Substitutions in an antibody Fv modelled against an MmcQ/YjbR family protein

The surface that the binder covers is made largely of loops, where exposed aromatic and proline side chains lie among lysines and arginines. It belongs to an MmcQ/YjbR family DNA-binding protein from Chromobacteriaceae, possibly one domain of the full protein. All structures here, and every verdict on whether binding rises, falls or holds, come from computation rather than measurement.

Target sequence: MPLPAALFDEMLDHARALPGAEFDVKWGGTRVVSIGGKMFLVCGEAGISYKVADDDFLALSGLPGVRPAPYLARARWVQVVSLEALAPDDIRRGIERSRQLVLSKLPKAQRQAWS

Starting Fv: VH: EVQLVQSGAEVKKPGASVKVSCKASGYSLDFIILYWVRQAPGQGLEWIGEINDVEDTINFNEKFKSRATLTVDTSTSTAYLELSSLRSEDTAVYYCARLADFEYWGQGTLVTVSS VL: DIQMTQSPSSLSASVGDRVTITCKASQNIYIFLAWFQQKPGKAPKGLIYSASYLQSGVPSRFSGSGSGTDFTLTISSLQPEDFATYYCQQELGNSGTFGQGTKVEIK

Co-folded model of the target and the binder:
Amino acid sequence: MPLPAALFDEMLDHARALPGAEFDVKWGGTRVVSIGGKMFLVCGEAGISYKVADDDFLALSGLPGVRPAPYLARARWVQVVSLEALAPDDIRRGIERSRQLVLSKLPKAQRQAWS
Amino acid sequence: EVQLVQSGAEVKKPGASVKVSCKASGYSLDFIILYWVRQAPGQGLEWIGEINDVEDTINFNEKFKSRATLTVDTSTSTAYLELSSLRSEDTAVYYCARLADFEYWGQGTLVTVSS
Amino acid sequence: DIQMTQSPSSLSASVGDRVTITCKASQNIYIFLAWFQQKPGKAPKGLIYSASYLQSGVPSRFSGSGSGTDFTLTISSLQPEDFATYYCQQELGNSGTFGQGTKVEIK
């Protein structure tokens, strides 16, 4: 079952409310949310993609409706393509954690601005 | 229909530079990751480098790092590869590719380096 | 400095054959390997990413397996349109090294 269209807007609204969130539309309609200039959420036509912890990557990418984000597995990104295993609240928590993981890799001065 | 359209064939002398363009046409297209790959006549594929908009990095094959420059002009949706100090062994077809949830390849640009 | 070695360099096969191509990395690349197909005069086409995940639109007769240093692309029943050259590419870290290619020809 594909993701409901309204889910993309719900997840974008959630991500944009997070501290330091920066919304942008890249290259013809892909909606992205960044922190410190680095993406933590990508809403594309195929699904909702975000960064996960190294330890969670294999388990999450093996769930029904979740896969490694195409060509981004080395960065530990997953893509949700259906709600078979993950409920909307699971995705919201995933987005929140993605932001924290991306924030943790920013220069110290930037991290302190939104910690 | 979304395409990556590359600039036309180039003939250059040794020591010159070449700048190959790769323009996204149709609806706006995010690159996510834009690869540059070349193929010398009768040879295999050789990765030159990438612009990784997800991790906000530019990465190069060590072989090209001192001679290659990758840029993007977001106002025109055009990416560029510039390769300097050309030699005859740089004769090849140069491809750009966007690899992510959707895969697009340019048609290739033949660069011939001869005296 | 990761080297990718494909085997064989070429092979001859008939329509309907099962074809297996291997790729060996010079160091552990975990699952960070992609497979590409290329026909003469055409740009490459992605088949598989992350060792075993089919790219959208790729027929299910293509499959990938492996992790670490040893990887395999399998075509379960070769079709006329599958005669091409196949490349593996490692995607670990900040580089993208291709194997030298495997040409699949009509027997």
């Amino acid at each position: 079952m594909p993701l409901p269209a309204a889910l993309f807007d719900e997840m974008l609204d959630h991500a944009r409310a997070l501290p330091g969130a920066e919304f942008d539309v890249k290259w013809g309609g892909t909606r992205v949310v960044s922190i410190g200039g680095k993406m933590f959420l990508v809403c594309g036509e195929a699904g909702i993609s975000y960064k996960v912890a190294d330890d969670d990557f294999l388990a999450l990418s093996g769930l029904p409706g979740v896969r490694p984000a195409p060509y981004l597995a080395r960065a530990r990104w997953v893509q949700v393509v259906s709600l078979e295993a993950l409920a909307p609240d699971d995705i919201r928590r995933g987005i929140e954690r993605s932001r924290q993981l991306v924030l943790s890799k920013l220069p110290k001065a930037q991290r302190q601005a939104w910690s | 229909e979304v395409q990556l359209v590359q600039s036309g064939a180039e003939v250059k002398k040794p020591g010159a530079s070449v700048k190959v363009s790769c323009k996204a046409s149709g609806y706006s297209l995010d690159f996510i990751i834009l690869y540059w790959v070349r193929q010398a006549p009768g040879q295999g594929l050789e990765w030159i480098g990438e612009i990784n908009d997800v991790e906000d990095t530019i990465n190069f094959n060590e072989k090209f790092k001192s001679r290659a420059t990758l840029t993007v002009d977001t106002s025109t949706s055009t990416a560029y590869l510039e390769l300097s100090s050309l030699r005859s062994e740089d004769t090849a077809v140069y491809y750009c590719a966007r690899l992510a949830d959707f895969e697009y390849w340019g048609q290739g640009t033949l660069v011939t380096v001869s005296s | 400095d990761i080297q990718m070695t494909q085997s064989p360099s070429s092979l001859s096969a008939s329509v309907g054959d099962r074809v297996t191509i291997t790729c060996k990395a010079s160091q552990n690349i975990y699952i960070f390997l992609a497979w590409f197909q290329q026909k003469p005069g055409k740009a490459p086409k992605g088949l598989i990413y992350s060792a075993s995940y089919l790219q959208s639109g790729v027929p299910s007769r293509f499959s990938g397996s492996g992790s670490g240093t040893d990887f395999t692309l399998t075509i379960s029943s070769l079709q006329p349109e599958d005669f091409a050259t196949y490349y593996c590419q490692q995607e670990l870290g900040n580089s993208g090294t291709f194997g030298q290619g495997t040409k699949v020809e009509i027997k």

Binder residues are marked HC or LC for the heavy or light chain, and unmarked residues are the target's. Numbering is sequential along each chain. At the outset, HC CDR-H1 lies against K26 and W27, HC E50 forms a salt bridge with R74, and both chains meet the stretch from P68 to W77. Each mutant is compared with the parent, the best design up to that point.

It would seem that HC L29→E + LC Y49→A leaves predicted affinity about where it was. In CDR-H1, the glutamate keeps the leucine's contact with W27, adds a hydrogen bond to its backbone and reaches K26. The framework alanine gives up the tyrosine's packing on P70 and Y71, only grazing P70. Gain and loss may cancel, and the parent is retained.

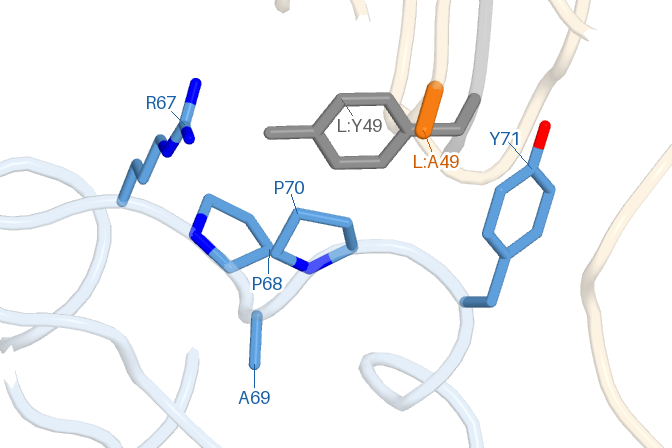
LC Y49→A beside target residues R67 to Y71, with the old side chain gray, the new one orange and the target blue. Here and below, any dashes link polar atoms that lie close in one sampled model; the text counts only contacts that most of the models share.

The computed change in binding for HC S28→D + HC D101→S is negligible. The aspartate in CDR-H1 forms a salt bridge with K26, where serine merely brushed W27, and the new serine in CDR-H3 packs on W27, replacing a residue with only faint contacts. However, HC I33 leaves L72 and LC Y49 leaves Y71, perhaps offsetting these additions. The parent stands.

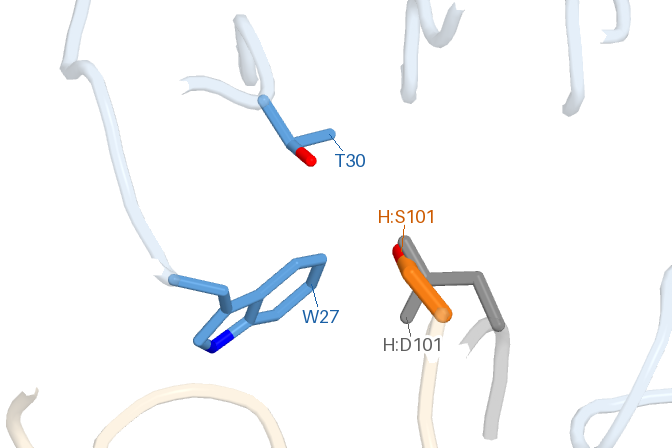
HC D101→S near W27 and T30, with the old binder laid onto the new pose.

Assuming the binder acquires LC Y30→R + LC Q55→E, the complex is expected to be more stable. The CDR-L1 tyrosine had no steady contact, whereas arginine forms a salt bridge with D54, despite the like charge of R76 nearby. In CDR-L2, glutamate preserves the glutamine's hydrogen bond and packing with Y71. HC D30, HC A100 and HC D101 also gain contacts with W27. The salt bridge is a plausible contributor, but the substitutions are not separated. Both pass into the new parent.

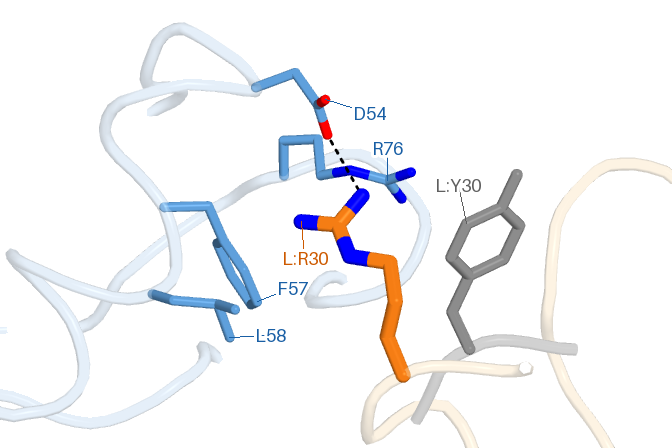
LC Y30→R with D54, F57, L58 and R76.

Following HC L99→H + HC E103→M, the target is predicted to be bound less well than by the parent. In CDR-H3, histidine extends the leucine's contact with Y71 to P70 and L72 and hydrogen-bonds to the P70 backbone, while methionine packs on Y71 as glutamate did. Yet the pose shifts, and HC F31 loses K26, W27 and V32. The local gains seem to come at the expense of CDR-H1, and the pair is dropped.

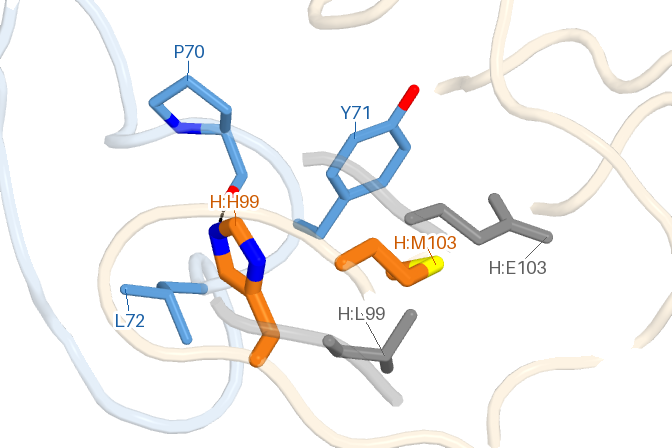
HC L99→H + HC E103→M with P70, Y71 and L72.

HC E50→K + HC A100→Q appears to leave modelled affinity far lower. No reliable pose emerges, so the explanation must be inferred from the parent. There HC E50, in CDR-H2, pairs with R74, which a lysine would repel, and the small HC A100 lies against W27, where glutamine may not fit. Either could be responsible, and neither is kept.

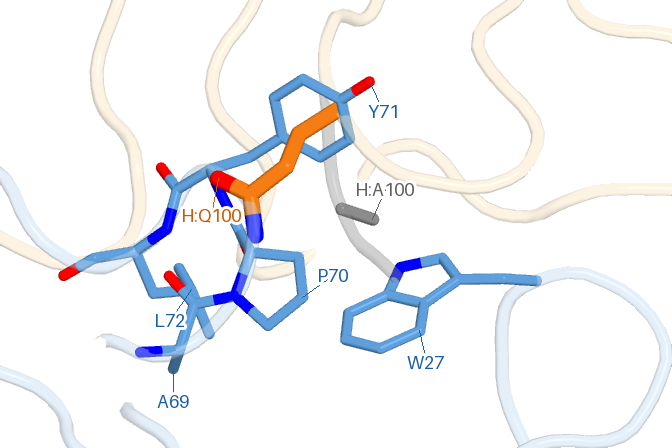
HC A100→Q near W27 and A69 to L72, with the mutant laid onto the earlier design's pose.

For HC D56→I, the predicted change in binding is a decrease. This CDR-H2 aspartate both packs against K38 and forms a salt bridge with it, while isoleucine hardly reaches the lysine. Backbone hydrogen bonds from HC D53 to K38 and from HC D30 to W27 also disappear. As a lone substitution, it suggests that the charge pair helps seat the heavy chain. The aspartate stays.

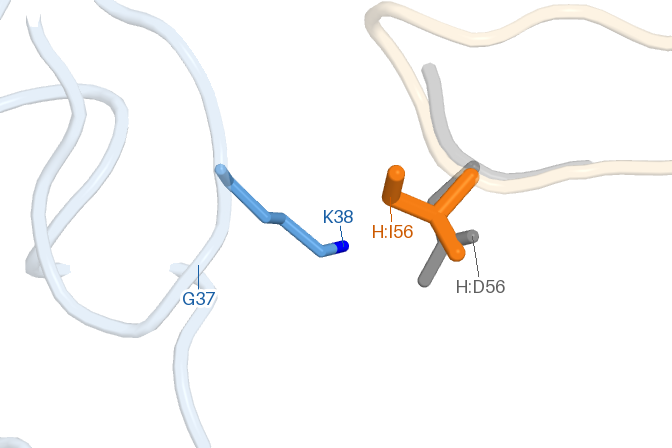
HC D56→I beside G37 and K38, with the old binder laid onto the new pose.

If the binder takes on LC R30→K, the modelled complex is less stable. Lysine keeps the positive charge near R76 but loses the salt bridge with D54, and a new hydrogen bond from LC Y49 to R67 does not compensate. A cation here probably pays only if it reaches D54, which the longer arginine manages. Arginine is retained.

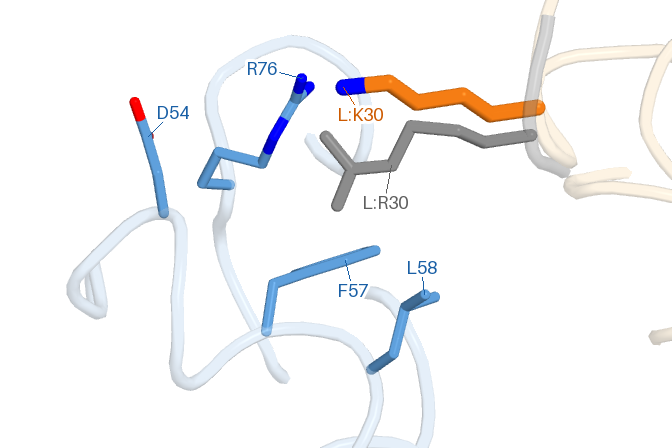
LC R30→K with D54, F57, L58 and R76.

After HC E55→L + LC Y49→F, the target is expected to be bound far worse than by the parent. Leucine in CDR-H2 still packs on A75 but forfeits the salt bridges that glutamate makes with K51 and K105 in this parent. Phenylalanine packs on R67, P70 and Y71 but lacks the hydroxyl that bonded to the P68 backbone. Several CDR-H1 contacts go too. Lost polar pairing is a likely cost, though it cannot be apportioned, and both substitutions are discarded.

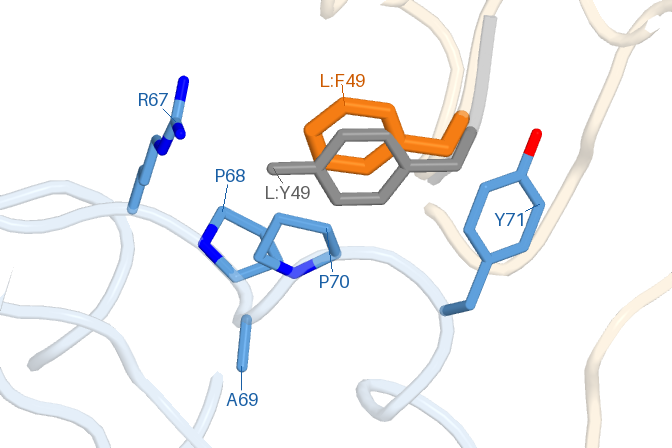
LC Y49→F beside R67 to Y71.

It would seem that HC I32→V + LC S50→D lowers predicted affinity. Valine in CDR-H1 packs on W27 as isoleucine did. In CDR-L2, serine sat against P68, whereas aspartate only skims F57, P68 and A73, a nonpolar patch with little to offer a carboxylate. The bridge from LC R30 to D54 and the contact of LC F32 with R74 are lost as well. Disturbance of the light chain is a reasonable reading, and the parent is unchanged.

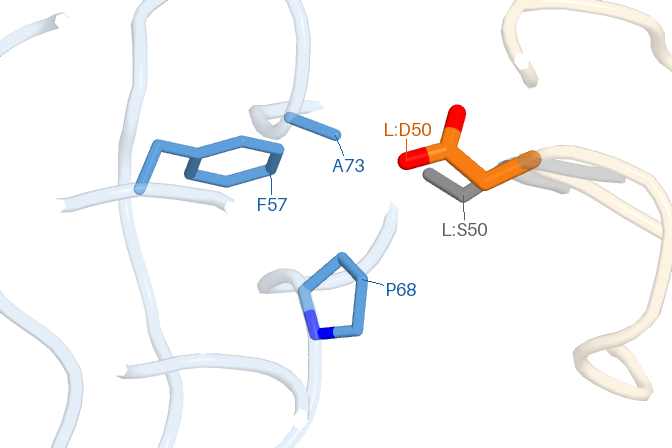
LC S50→D with F57, P68 and A73.

The computed effect of HC F31→L + LC S50→L is a large decrease in binding. The CDR-H1 phenylalanine spans K26, W27, V32, G37 and M39, while leucine is left with a glancing contact on W27. LC L50 keeps P68 and adds A73, but HC D30 loses its salt bridge with K26 and HC D101 its hydrogen bond to T30. Removal of the broad ring may explain much of this, although it is not tested alone. The pair is set aside.

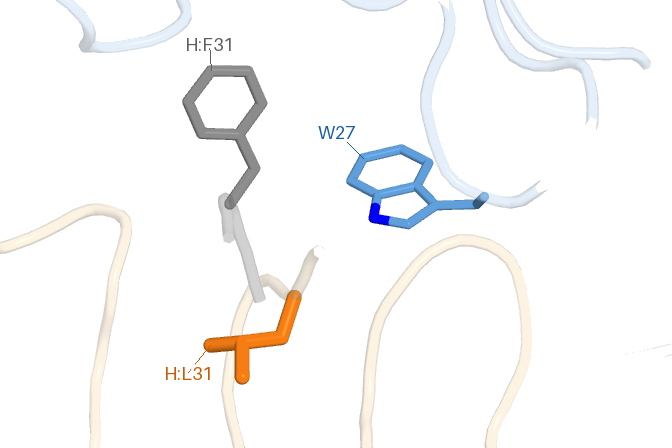
HC F31→L next to W27, with the old binder laid onto the new pose.

Assuming HC A100→L + HC D101→V is introduced, the complex is predicted to be less stable. Both CDR-H3 positions still pack on W27, and leucine also reaches M39 and L72. Valine, however, cannot make the aspartate's hydrogen bond to T30, and HC D30 loses its backbone bond to W27. The extra nonpolar bulk apparently does not make up for these losses, and it is not carried forward.

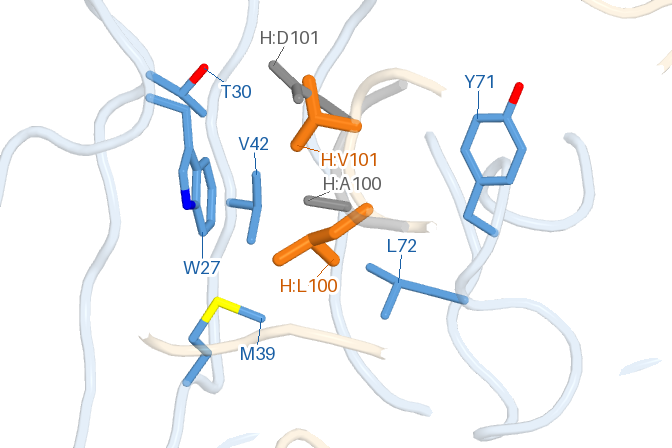
HC A100→L + HC D101→V with W27, T30, M39, V42, Y71 and L72.

Following HC L99→E, the target is modelled as bound better than by the parent. Glutamate packs on Y71 just as leucine did and forms no salt bridge, so its own contacts do not explain the gain. CDR-H1 rearranges, with HC I32 gaining Y71 and L72, and HC D30 trading its polar bonds to K26 and W27 for packing on W27. Added negative charge may also suit this basic surface. This mutant becomes the parent.

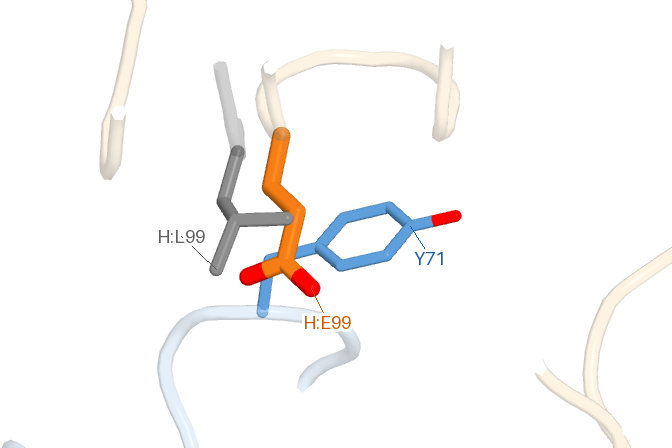
HC L99→E against Y71.

HC D30→G + LC R30→Q appears to leave predicted affinity essentially unchanged. Glycine gives up most of the packing on W27, and glutamine abandons the D54 salt bridge, only brushing L58 and R76. Unlike lysine, it also removes the like charge beside R76, which may offset the loss. The bridge therefore looks dispensable in this background, though the parent is kept.

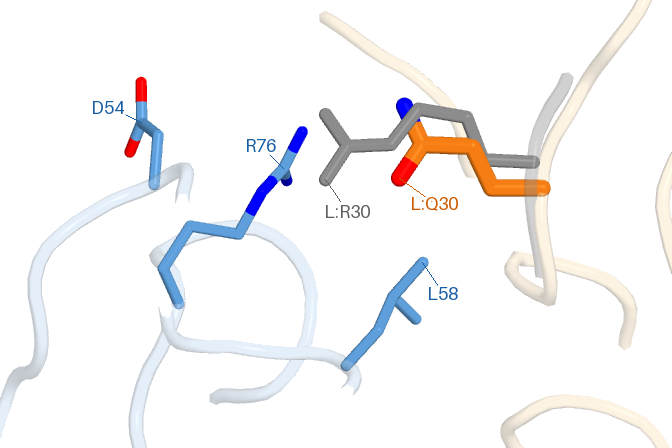
LC R30→Q with D54, L58 and R76.

For LC Y49→L + LC G93→V, the computed change in binding is a decrease. Leucine packs on P70 and Y71 but loses the hydrogen bond to the P68 backbone. In CDR-L3, glycine made a backbone hydrogen bond to R74, which valine scarcely contacts, and LC E91 loses R74 too. Since alanine at LC 49 was tolerated in an earlier pair, disruption around R74 may matter more. Neither substitution is adopted.

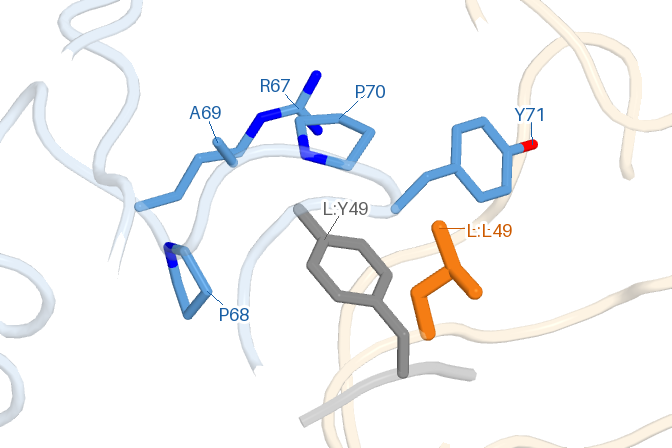
LC Y49→L beside R67 to Y71.

Should the binder acquire LC N94→D, the complex is expected to be about as stable as before. The CDR-L3 asparagine has no steady contact, and aspartate only grazes R74 without forming a salt bridge. A negative charge near a basic residue does not seem to be enough in itself, and the parent remains.

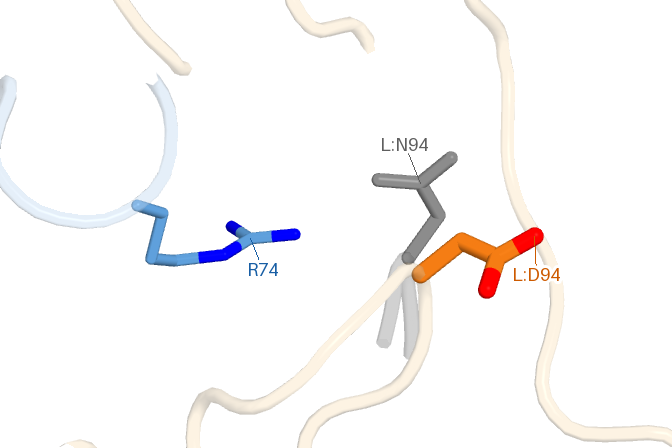
LC N94→D near R74.

After HC D53→R + HC F102→S, the target is predicted to be bound far worse than by the parent. The CDR-H2 aspartate made a backbone hydrogen bond to K38, whereas arginine loses it and brings positive charge to a lysine-bearing surface. Both residues at HC 102, in CDR-H3, are marginal to Y71, though the ring may support the loop from within. HC I32 also leaves Y71 and L72. The causes cannot be separated, and the pair is dropped.

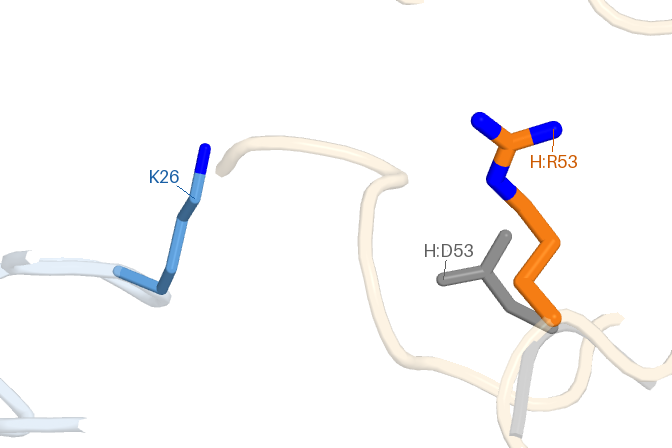
HC D53→R with the target's K26.

The best design overall carries HC L99→E + LC Y30→R + LC Q55→E. It is predicted to bind far better than the starting Fv, with a confidently modelled interface.

Final Fv: VH: EVQLVQSGAEVKKPGASVKVSCKASGYSLDFIILYWVRQAPGQGLEWIGEINDVEDTINFNEKFKSRATLTVDTSTSTAYLELSSLRSEDTAVYYCAREADFEYWGQGTLVTVSS VL: DIQMTQSPSSLSASVGDRVTITCKASQNIRIFLAWFQQKPGKAPKGLIYSASYLESGVPSRFSGSGSGTDFTLTISSLQPEDFATYYCQQELGNSGTFGQGTKVEIK

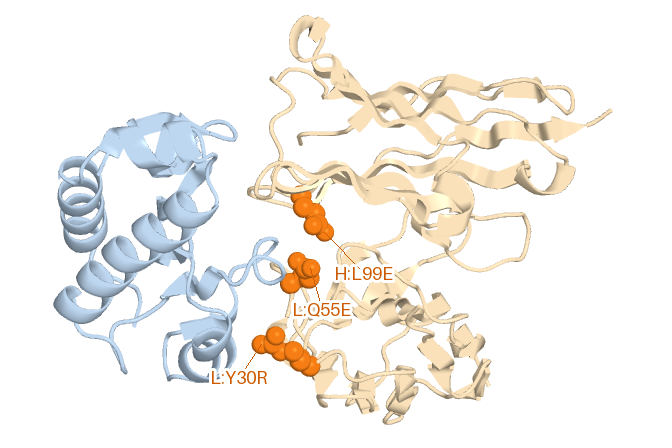
The whole final complex, with the target pale blue, the binder pale orange and side chains that differ from the start as orange spheres.

The predictions favor a binder that packs around W27 and the P68 to L72 stretch while meeting the target's basic residues with acids. HC I32, HC A100 and HC D101 cover W27, and HC E99, HC E103 and LC E55 surround Y71. Single substitutions give the clearest support, favoring aspartate over isoleucine at HC 56 opposite K38, glutamate over leucine at HC 99, and arginine over lysine at LC 30 near D54, although glutamine there is tolerated in a pair.

Paired substitutions suggest, less firmly, keeping acids at HC 50, HC 53 and HC 55, an aromatic ring at HC 31, small residues at HC 100 and LC 50, tyrosine at LC 49 for the P68 backbone, and glycine at LC 93 beside R74. The predictions disfavor positive charge in CDR-H2, hydrophobic replacements that sacrifice salt bridges or hydrogen bonds, and added contacts that dislodge a neighbouring loop.